Student: How does a small protein grip a patch of oily, mostly aromatic side chains with positive charges at its edges? That is the problem posed by this PX domain-containing protein from Cucujiformia.

The target is: MACFWFNQNKTRIEIPSTEEIANVTFYKIQVFVGEFNWTVNHRYSEFYQLHNQLVVDHGVSKDILPSKKVIRNKHLMFIENRRKGLEEYLQKILIFLKTNYAQVVCRFFTF

The starting minibinder is: QERLFEYMGRLFDRFRERARREGEELTEEAFEEFVRRENPDGVYEITREQIKFHYRLNAYFLQ

The two are predicted to dock like this:
């Protein structure tokens, strides 16, 4: 009903880039479903909120999300490493959830 | 606050149900007309490209 497009076999995601808006890093998430694709943007705190809910409601491991600690003196390297980690995180979540479509995940990947 | 993606999905479901009940075929043009009537005063700014995208996405999963 709520998540008609979600299909583990047809859904892939990537985080190809980031954008800085008012000193906040947004991660540009590209969602692919079959031949369709679209982009949603999220900041780290929104990944953190999603993760907390998945840990509680779906038994996702606490330690698969990249750390919330910020490395101030190497900003660009920190952001690139976090981008790769968040991309890997989302890919793991999709595999872990299989056909158990959580509404919060569906809303996270839509606009 | 309902997001555009969810709203368009609900509109597609209602469009399909009405078309089936009235014996009408599903077409992108008919859906665009349906969306325009259901969203008359800009609760959402919906472009023609968004209508086409959402029609095609929803119709894809009917098959």
């Amino acid at each position: 009903m709520a998540c008609f497009w979600f299909n583990q076999n047809k859904t892939r995601i990537e985080i190809p880039s980031t954008e800085e808006i008012a000193n906040v890093t947004f991660y540009k998430i590209q969602v692919f479903v079959g031949e369709f694709n679209w982009t949603v943007n999220h900041r780290y705190s929104e990944f953190y909120q999603l993760h907390n809910q998945l840990v509680v409601d779906h038994g996702v491991s606490k330690d698969i999300l990249p750390s919330k600690k910020v490395i101030r003196n190497k900003h660009l390297m920190f952001i690139e490493n976090r981008r790769k980690g968040l991309e890997e995180y989302l890919q793991k979540i999709l595999i872990f959830l299989k056909t158990n479509y959580a509404q919060v995940v569906c809303r996270f990947f839509t606009f | 606050q309902e997001r555009l993606f969810e709203y368009m999905g609900r509109l597609f479901d209602r469009f399909r149900e009405r078309a089936r009940r009235e014996g009408e075929e599903l077409t992108e043009e008919a859906f665009e007309e349906f969306v325009r009537r259901e969203n008359p005063d800009g609760v959402y700014e919906i472009t023609r490209e968004q209508i086409k995208f959402h029609y095609r996405l929803n119709a894809y999963f009917l098959q």

Tutor: It has to cover nonpolar surface without stranding polar groups away from water. The starting design uses its first and third helices and its opening loop. Every structure here is predicted, and every binding outcome is inferred from those structures, with nothing measured.

Student: Would ordering lysine in place of Glu6 give me a better binder?

Tutor: No, a worse one is predicted. Glu6, in the first helix, forms a salt bridge with the target's Arg107, and the mutant has no reliable placement. Lysine presumably turns that attraction into repulsion. The starting sequence remains our working design.

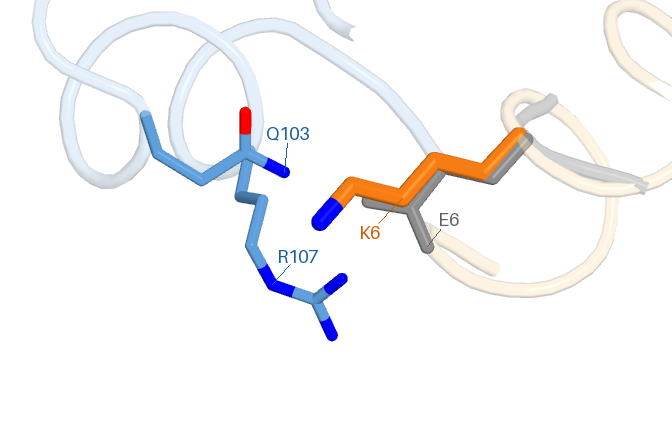
Lysine (orange) in place of Glu6 (gray), laid onto the earlier pose, with target residues Gln103 and Arg107 (blue). Each close-up shows one of several predicted models, with close polar atoms joined by dashes; the discussion ignores those that don't recur across predictions.

Student: Is leucine in place of Phe5, with glutamate in place of Asn58, deleterious?

Tutor: No, the pair is predicted to be neutral. Phe5 nestles among the target's Trp5, Trp38, Thr110 and Phe111. Leucine loses Trp38 but keeps the others, along with a backbone hydrogen bond to Phe111, so a smaller hydrophobe seems adequate in this pairing. In the third helix, Glu58 rests against the target's Phe4 as asparagine does. Neither edit is kept.

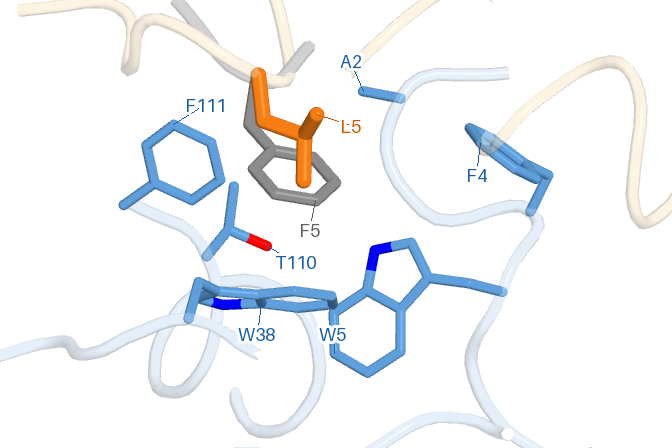
Leucine in place of Phe5, with target residues including Trp5, Trp38, Thr110 and Phe111.

Student: Estimate whether phenylalanine in place of His54 improves, impairs or maintains binding.

Tutor: It likely improves it, by a large predicted margin. His54, in the third helix, only grazes the target's Phe111, whereas phenylalanine settles against it. A wholly nonpolar ring probably suits that aromatic neighbour better than a polar imidazole. The binder's Leu4 also gains a backbone hydrogen bond to Phe111, while Asn58 leaves the target's Phe4. This becomes the working design.

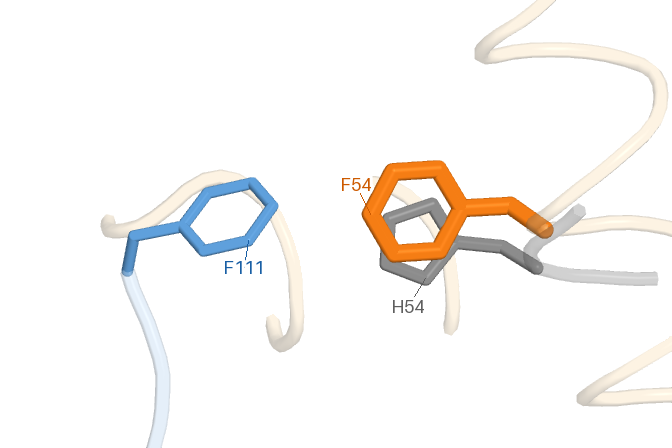
Phenylalanine in place of His54, with the target's Phe111.

Student: Is tyrosine in place of Phe5, with methionine in place of Glu6, predicted to be an improvement?

Tutor: No, a large step backward, with no dependable bound structure. Tyrosine brings a hydroxyl into the cluster around the target's Trp5 and Trp38, and methionine cannot form the salt bridge to its Arg107. Either could be responsible.

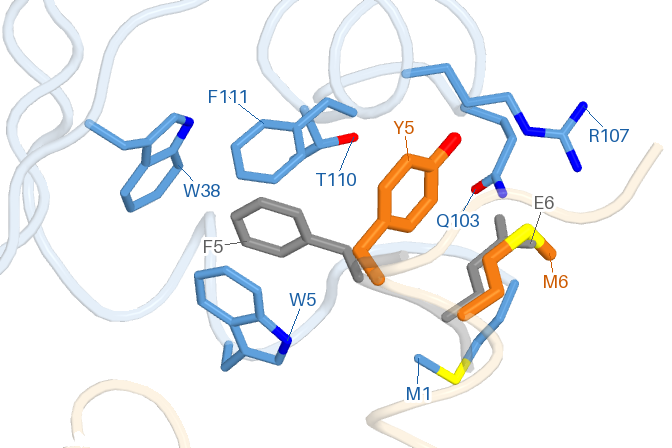
Tyrosine in place of Phe5 and methionine in place of Glu6, laid onto the earlier pose, with target residues including Trp5, Trp38 and Arg107.

Student: Where does proline in place of Arg3, with asparagine in place of Phe5, land relative to the working design?

Tutor: Far below it in the predictions, and its position is uncertain. Arg3, in the opening loop, hydrogen-bonds to the target's Arg107 and Thr110 and leans on its Phe111. Proline lacks those donors and stiffens the loop, while asparagine removes the well-surrounded ring at position 5. This mutant cannot separate the effects.

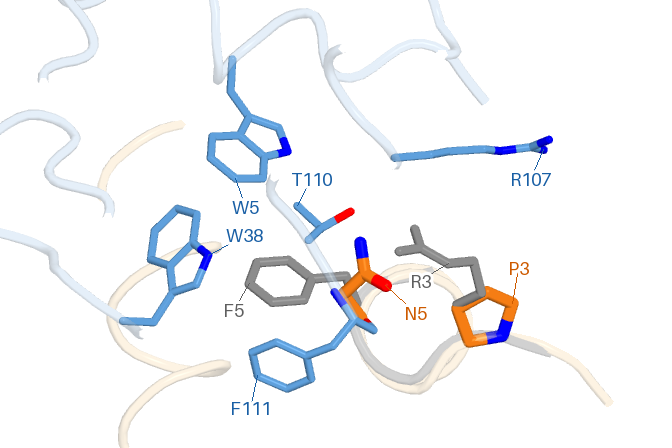
Proline in place of Arg3 and asparagine in place of Phe5, laid onto the earlier pose, with the target's Trp5, Trp38, Arg107, Thr110 and Phe111.

Student: Does glutamine in place of Asn58 make the binder stick better?

Tutor: No, predicted binding stays roughly where it is. Asn58 has no consistent partner in the working design. Glutamine, one carbon longer, reaches the target's Phe4, but that touch apparently adds little. The working design is unchanged.

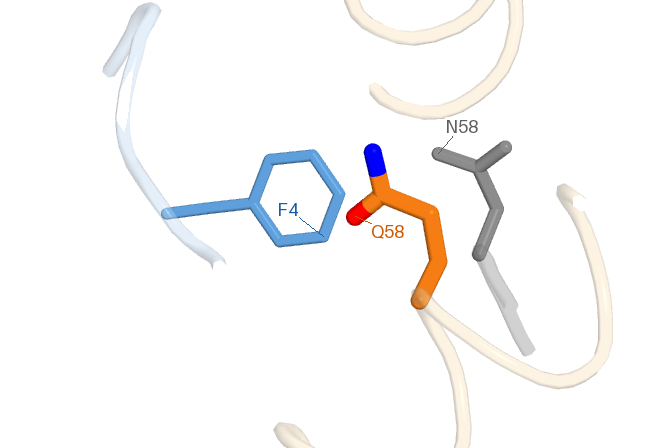
Glutamine in place of Asn58, with the target's Phe4.

Student: Would ordering phenylalanine in place of Leu4 give me a better binder?

Tutor: No, a far worse one is expected. Leu4, at the start of the first helix, meets the target's Phe111 through both packing and a backbone hydrogen bond. The mutant finds no convincing fit, perhaps because a bulky ring interferes with that close approach.

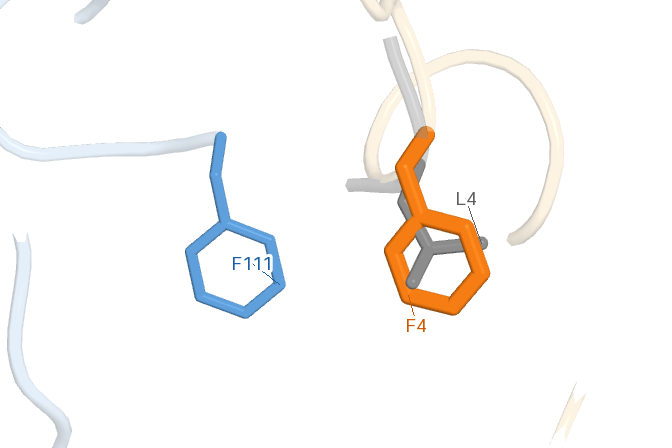
Phenylalanine in place of Leu4, laid onto the earlier pose, with the target's Phe111.

Student: Is aspartate in place of Leu4 deleterious?

Tutor: Yes, it is predicted to be severely so, and no trustworthy complex emerges. A carboxylate beside the target's Phe111 would probably shed water without gaining a partner. Since phenylalanine also fails, the position seems to need leucine's shape as well as its oiliness.

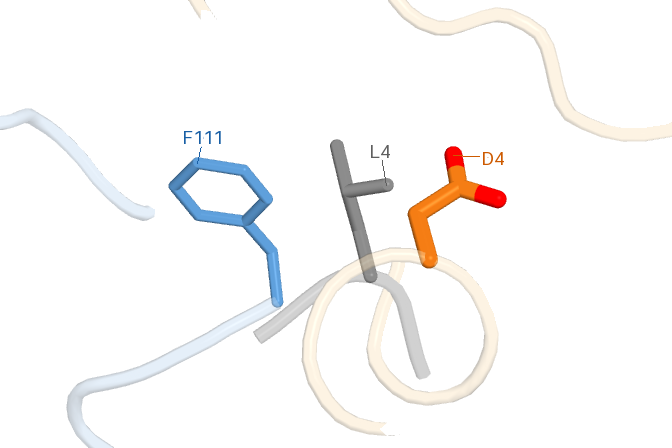
Aspartate in place of Leu4, laid onto the earlier pose, with the target's Phe111.

Student: What is your estimate for asparagine in place of Phe5 alone: does it improve, impair or maintain binding?

Tutor: It likely impairs it, heavily according to the prediction, which cannot settle on a placement. A short polar amide is presumably poor cover for the target's Trp5, Trp38 and Phe111. This edit could thus account for the earlier loss alongside proline, whose own effect remains unknown.

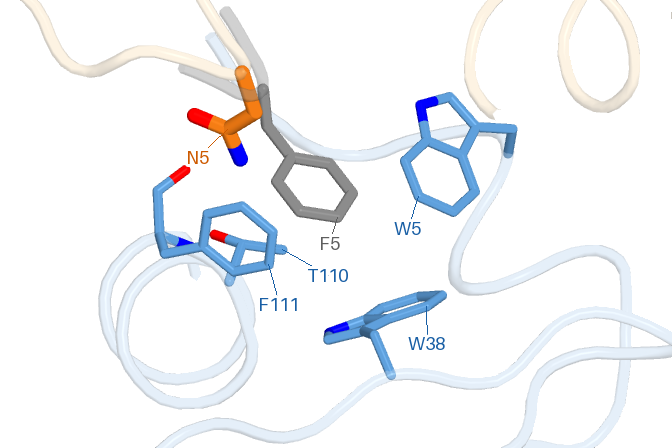
Asparagine in place of Phe5, laid onto the earlier pose, with the target's Trp5, Trp38, Thr110 and Phe111.

Student: Is tyrosine in place of Phe53, with glutamate in place of Tyr60, predicted to improve on the working design?

Tutor: No, it is a long step backward, with no clear docking arrangement. Both original rings, in the third helix, lie against the target's Phe36, and Phe53 also meets its Trp38. Added polarity and lost aromatic cover are plausible causes, but neither edit can be singled out.

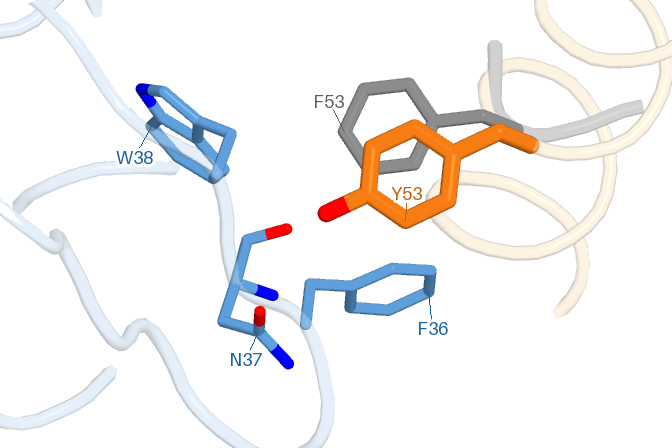
Tyrosine in place of Phe53, laid onto the earlier pose, with the target's Phe36, Asn37 and Trp38.

Student: Where does glutamine in place of Asn58, with leucine in place of Phe61, land?

Tutor: Above the working design, as predicted binding goes. Near the end of the third helix, Phe61 touches the target's Trp5, Val33 and Phe36; leucine touches its Phe4 and Trp5. The binder's Gln58 and Phe54 also reach Phe4, Leu57 gains the target's Val33, and Tyr60 its Lys10, although Arg3 loses a hydrogen bond to its Thr110.

Glutamine alone is neutral, which points to leucine or the combination. The smaller side chain may let the helix seat more snugly. Both edits are carried forward.

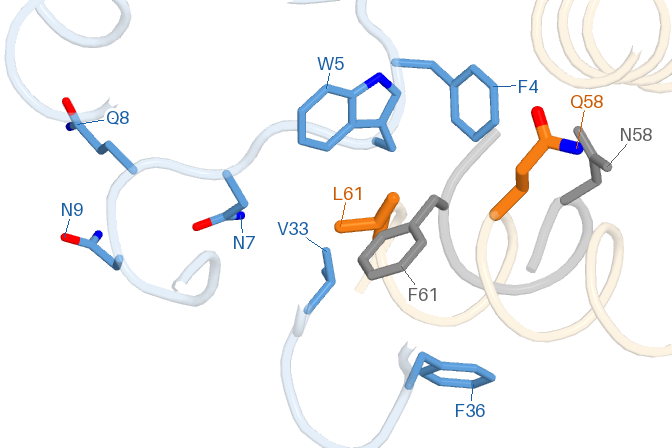
Leucine in place of Phe61 and glutamine in place of Asn58, with target residues including Phe4, Trp5, Val33 and Phe36.

Student: Does leucine in place of Arg3 make the binder stick better?

Tutor: Yes, it improves predicted binding. Arg3 donates hydrogen bonds to the target's backbone at Arg107 and Thr110, but also holds its positive charge close to that of Arg107. Leucine gives up those bonds and keeps the packing against the target's Arg107 and Phe111, while the binder's Glu6 now lies against Arg107 too. Relief from repulsion probably outweighs the lost bonds. The edit joins the working design.

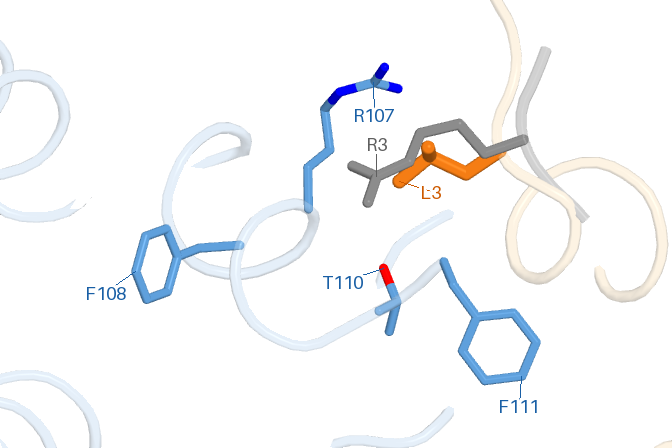
Leucine in place of Arg3, with the target's Arg107, Phe108, Thr110 and Phe111.

Student: Would ordering histidine in place of Leu57 give me a better binder?

Tutor: No, a much worse one is predicted. From the third helix, Leu57 fits among the target's Phe4, Val33, Phe36 and Trp38. The mutant docks differently, with histidine against the target's Trp5 instead. A flat, polar ring seems unable to fill leucine's greasy seat.

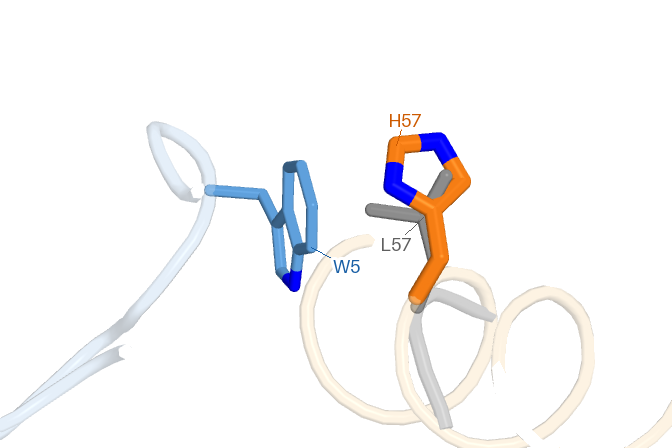
Histidine in place of Leu57, with the old binder laid onto the new pose beside the target's Trp5.

Student: Is methionine in place of Phe5 deleterious?

Tutor: Yes, it is computed to be deleterious. Methionine keeps the same target neighbours and the backbone bond to Phe111, so its own contacts do not explain the loss. The binder's Phe54 does shift from the target's Phe4 to Phe111. Leucine's tolerance in an earlier pairing suggests that aromaticity is not essential, but methionine's more flexible chain may cost more to hold still.

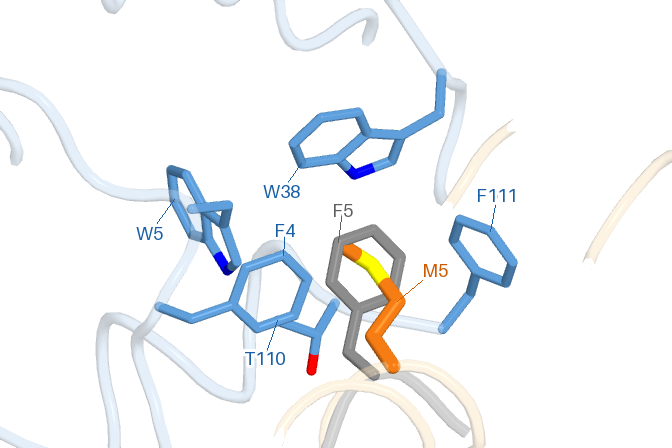
Methionine in place of Phe5, with the target's Phe4, Trp5, Trp38, Thr110 and Phe111.

Student: Estimate whether lysine in place of Arg10 improves, impairs or maintains binding.

Tutor: It is expected to maintain it. Arg10, in the first helix, merely brushes the target's Met1, and lysine has no lasting contact. The binder's Phe54 picks up the target's Phe111 without evident benefit. A swap that preserves charge at the fringe plausibly matters little, and Arg10 stays.

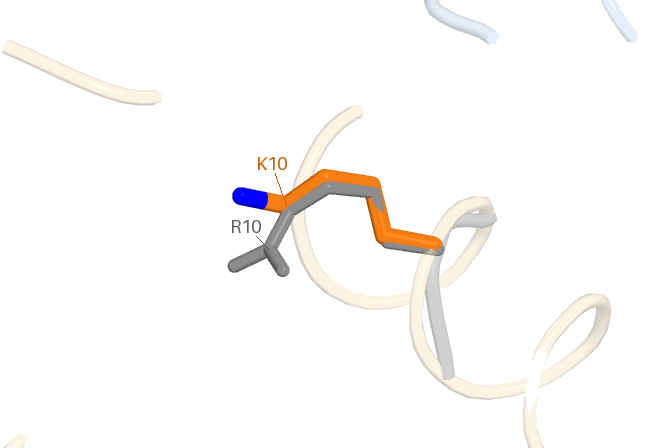
Lysine in place of Arg10, with no target residue near enough to draw.

Student: Is leucine in place of Glu6 predicted to be an improvement?

Tutor: No, a major step backward. Glu6 lies against the target's Ala2 and pairs with its Arg107; leucine only skims those and Thr110. The binder's Gln1 loses its backbone hydrogen bond to Arg107, and Phe54 and Leu57 lose the target's Phe4. Every mutant lacking Glu6 fares worse, suggesting that the salt bridge helps position the whole binder.

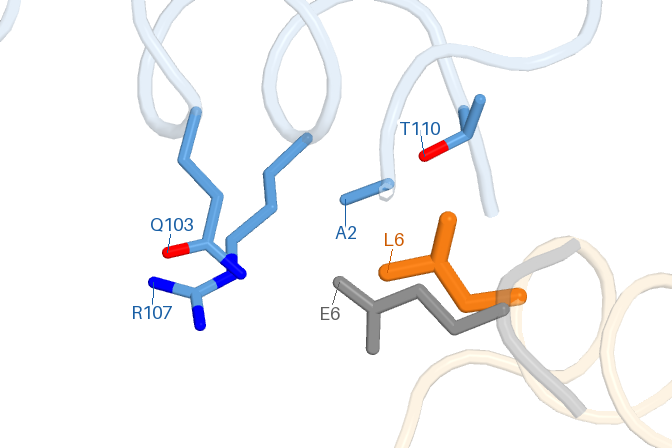
Leucine in place of Glu6, with the target's Ala2, Gln103, Arg107 and Thr110.

Student: Which design comes out best overall?

Tutor: The one carrying Leu3, Phe54, Gln58 and Leu61, which is predicted to bind far better than the start and has a confidently modelled interface.

Its sequence is: QELLFEYMGRLFDRFRERARREGEELTEEAFEEFVRRENPDGVYEITREQIKFFYRLQAYLLQ

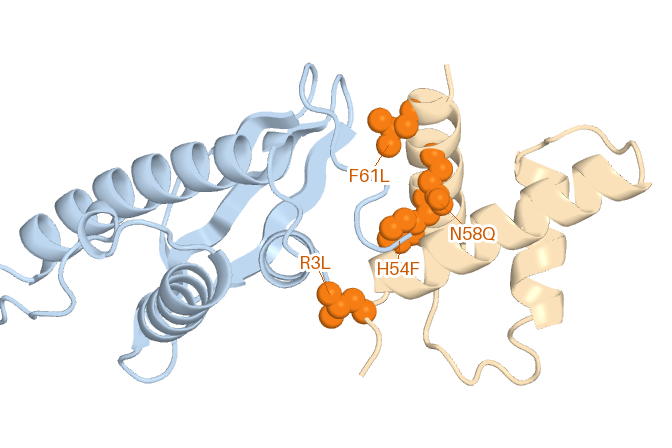
The final complex, with the target pale blue, the binder pale orange and the side chains that differ from the start as orange spheres.

Student: So what does this target want from a binder?

Tutor: The predictions favor well-fitted hydrophobic side chains supported by a salt bridge. In the first helix, that means Leu4 and Phe5, whose backbones bond to the target's Phe111, and Glu6 facing its Arg107, with uncharged leucine nearby at position 3. In the third helix, they favor phenylalanine at 54 and leucine at 57 and 61, with Phe53 and Tyr60 retained over the target's Phe36. Binder positions 10 and 58 look more forgiving.

They argue against positive charge near the target's Arg107, against losing the binder's Glu6, against a bulky ring or an acid at binder position 4, and against polar side chains at 5 and 57. Even among hydrophobes, shape appears to matter, as methionine at position 5 suggests.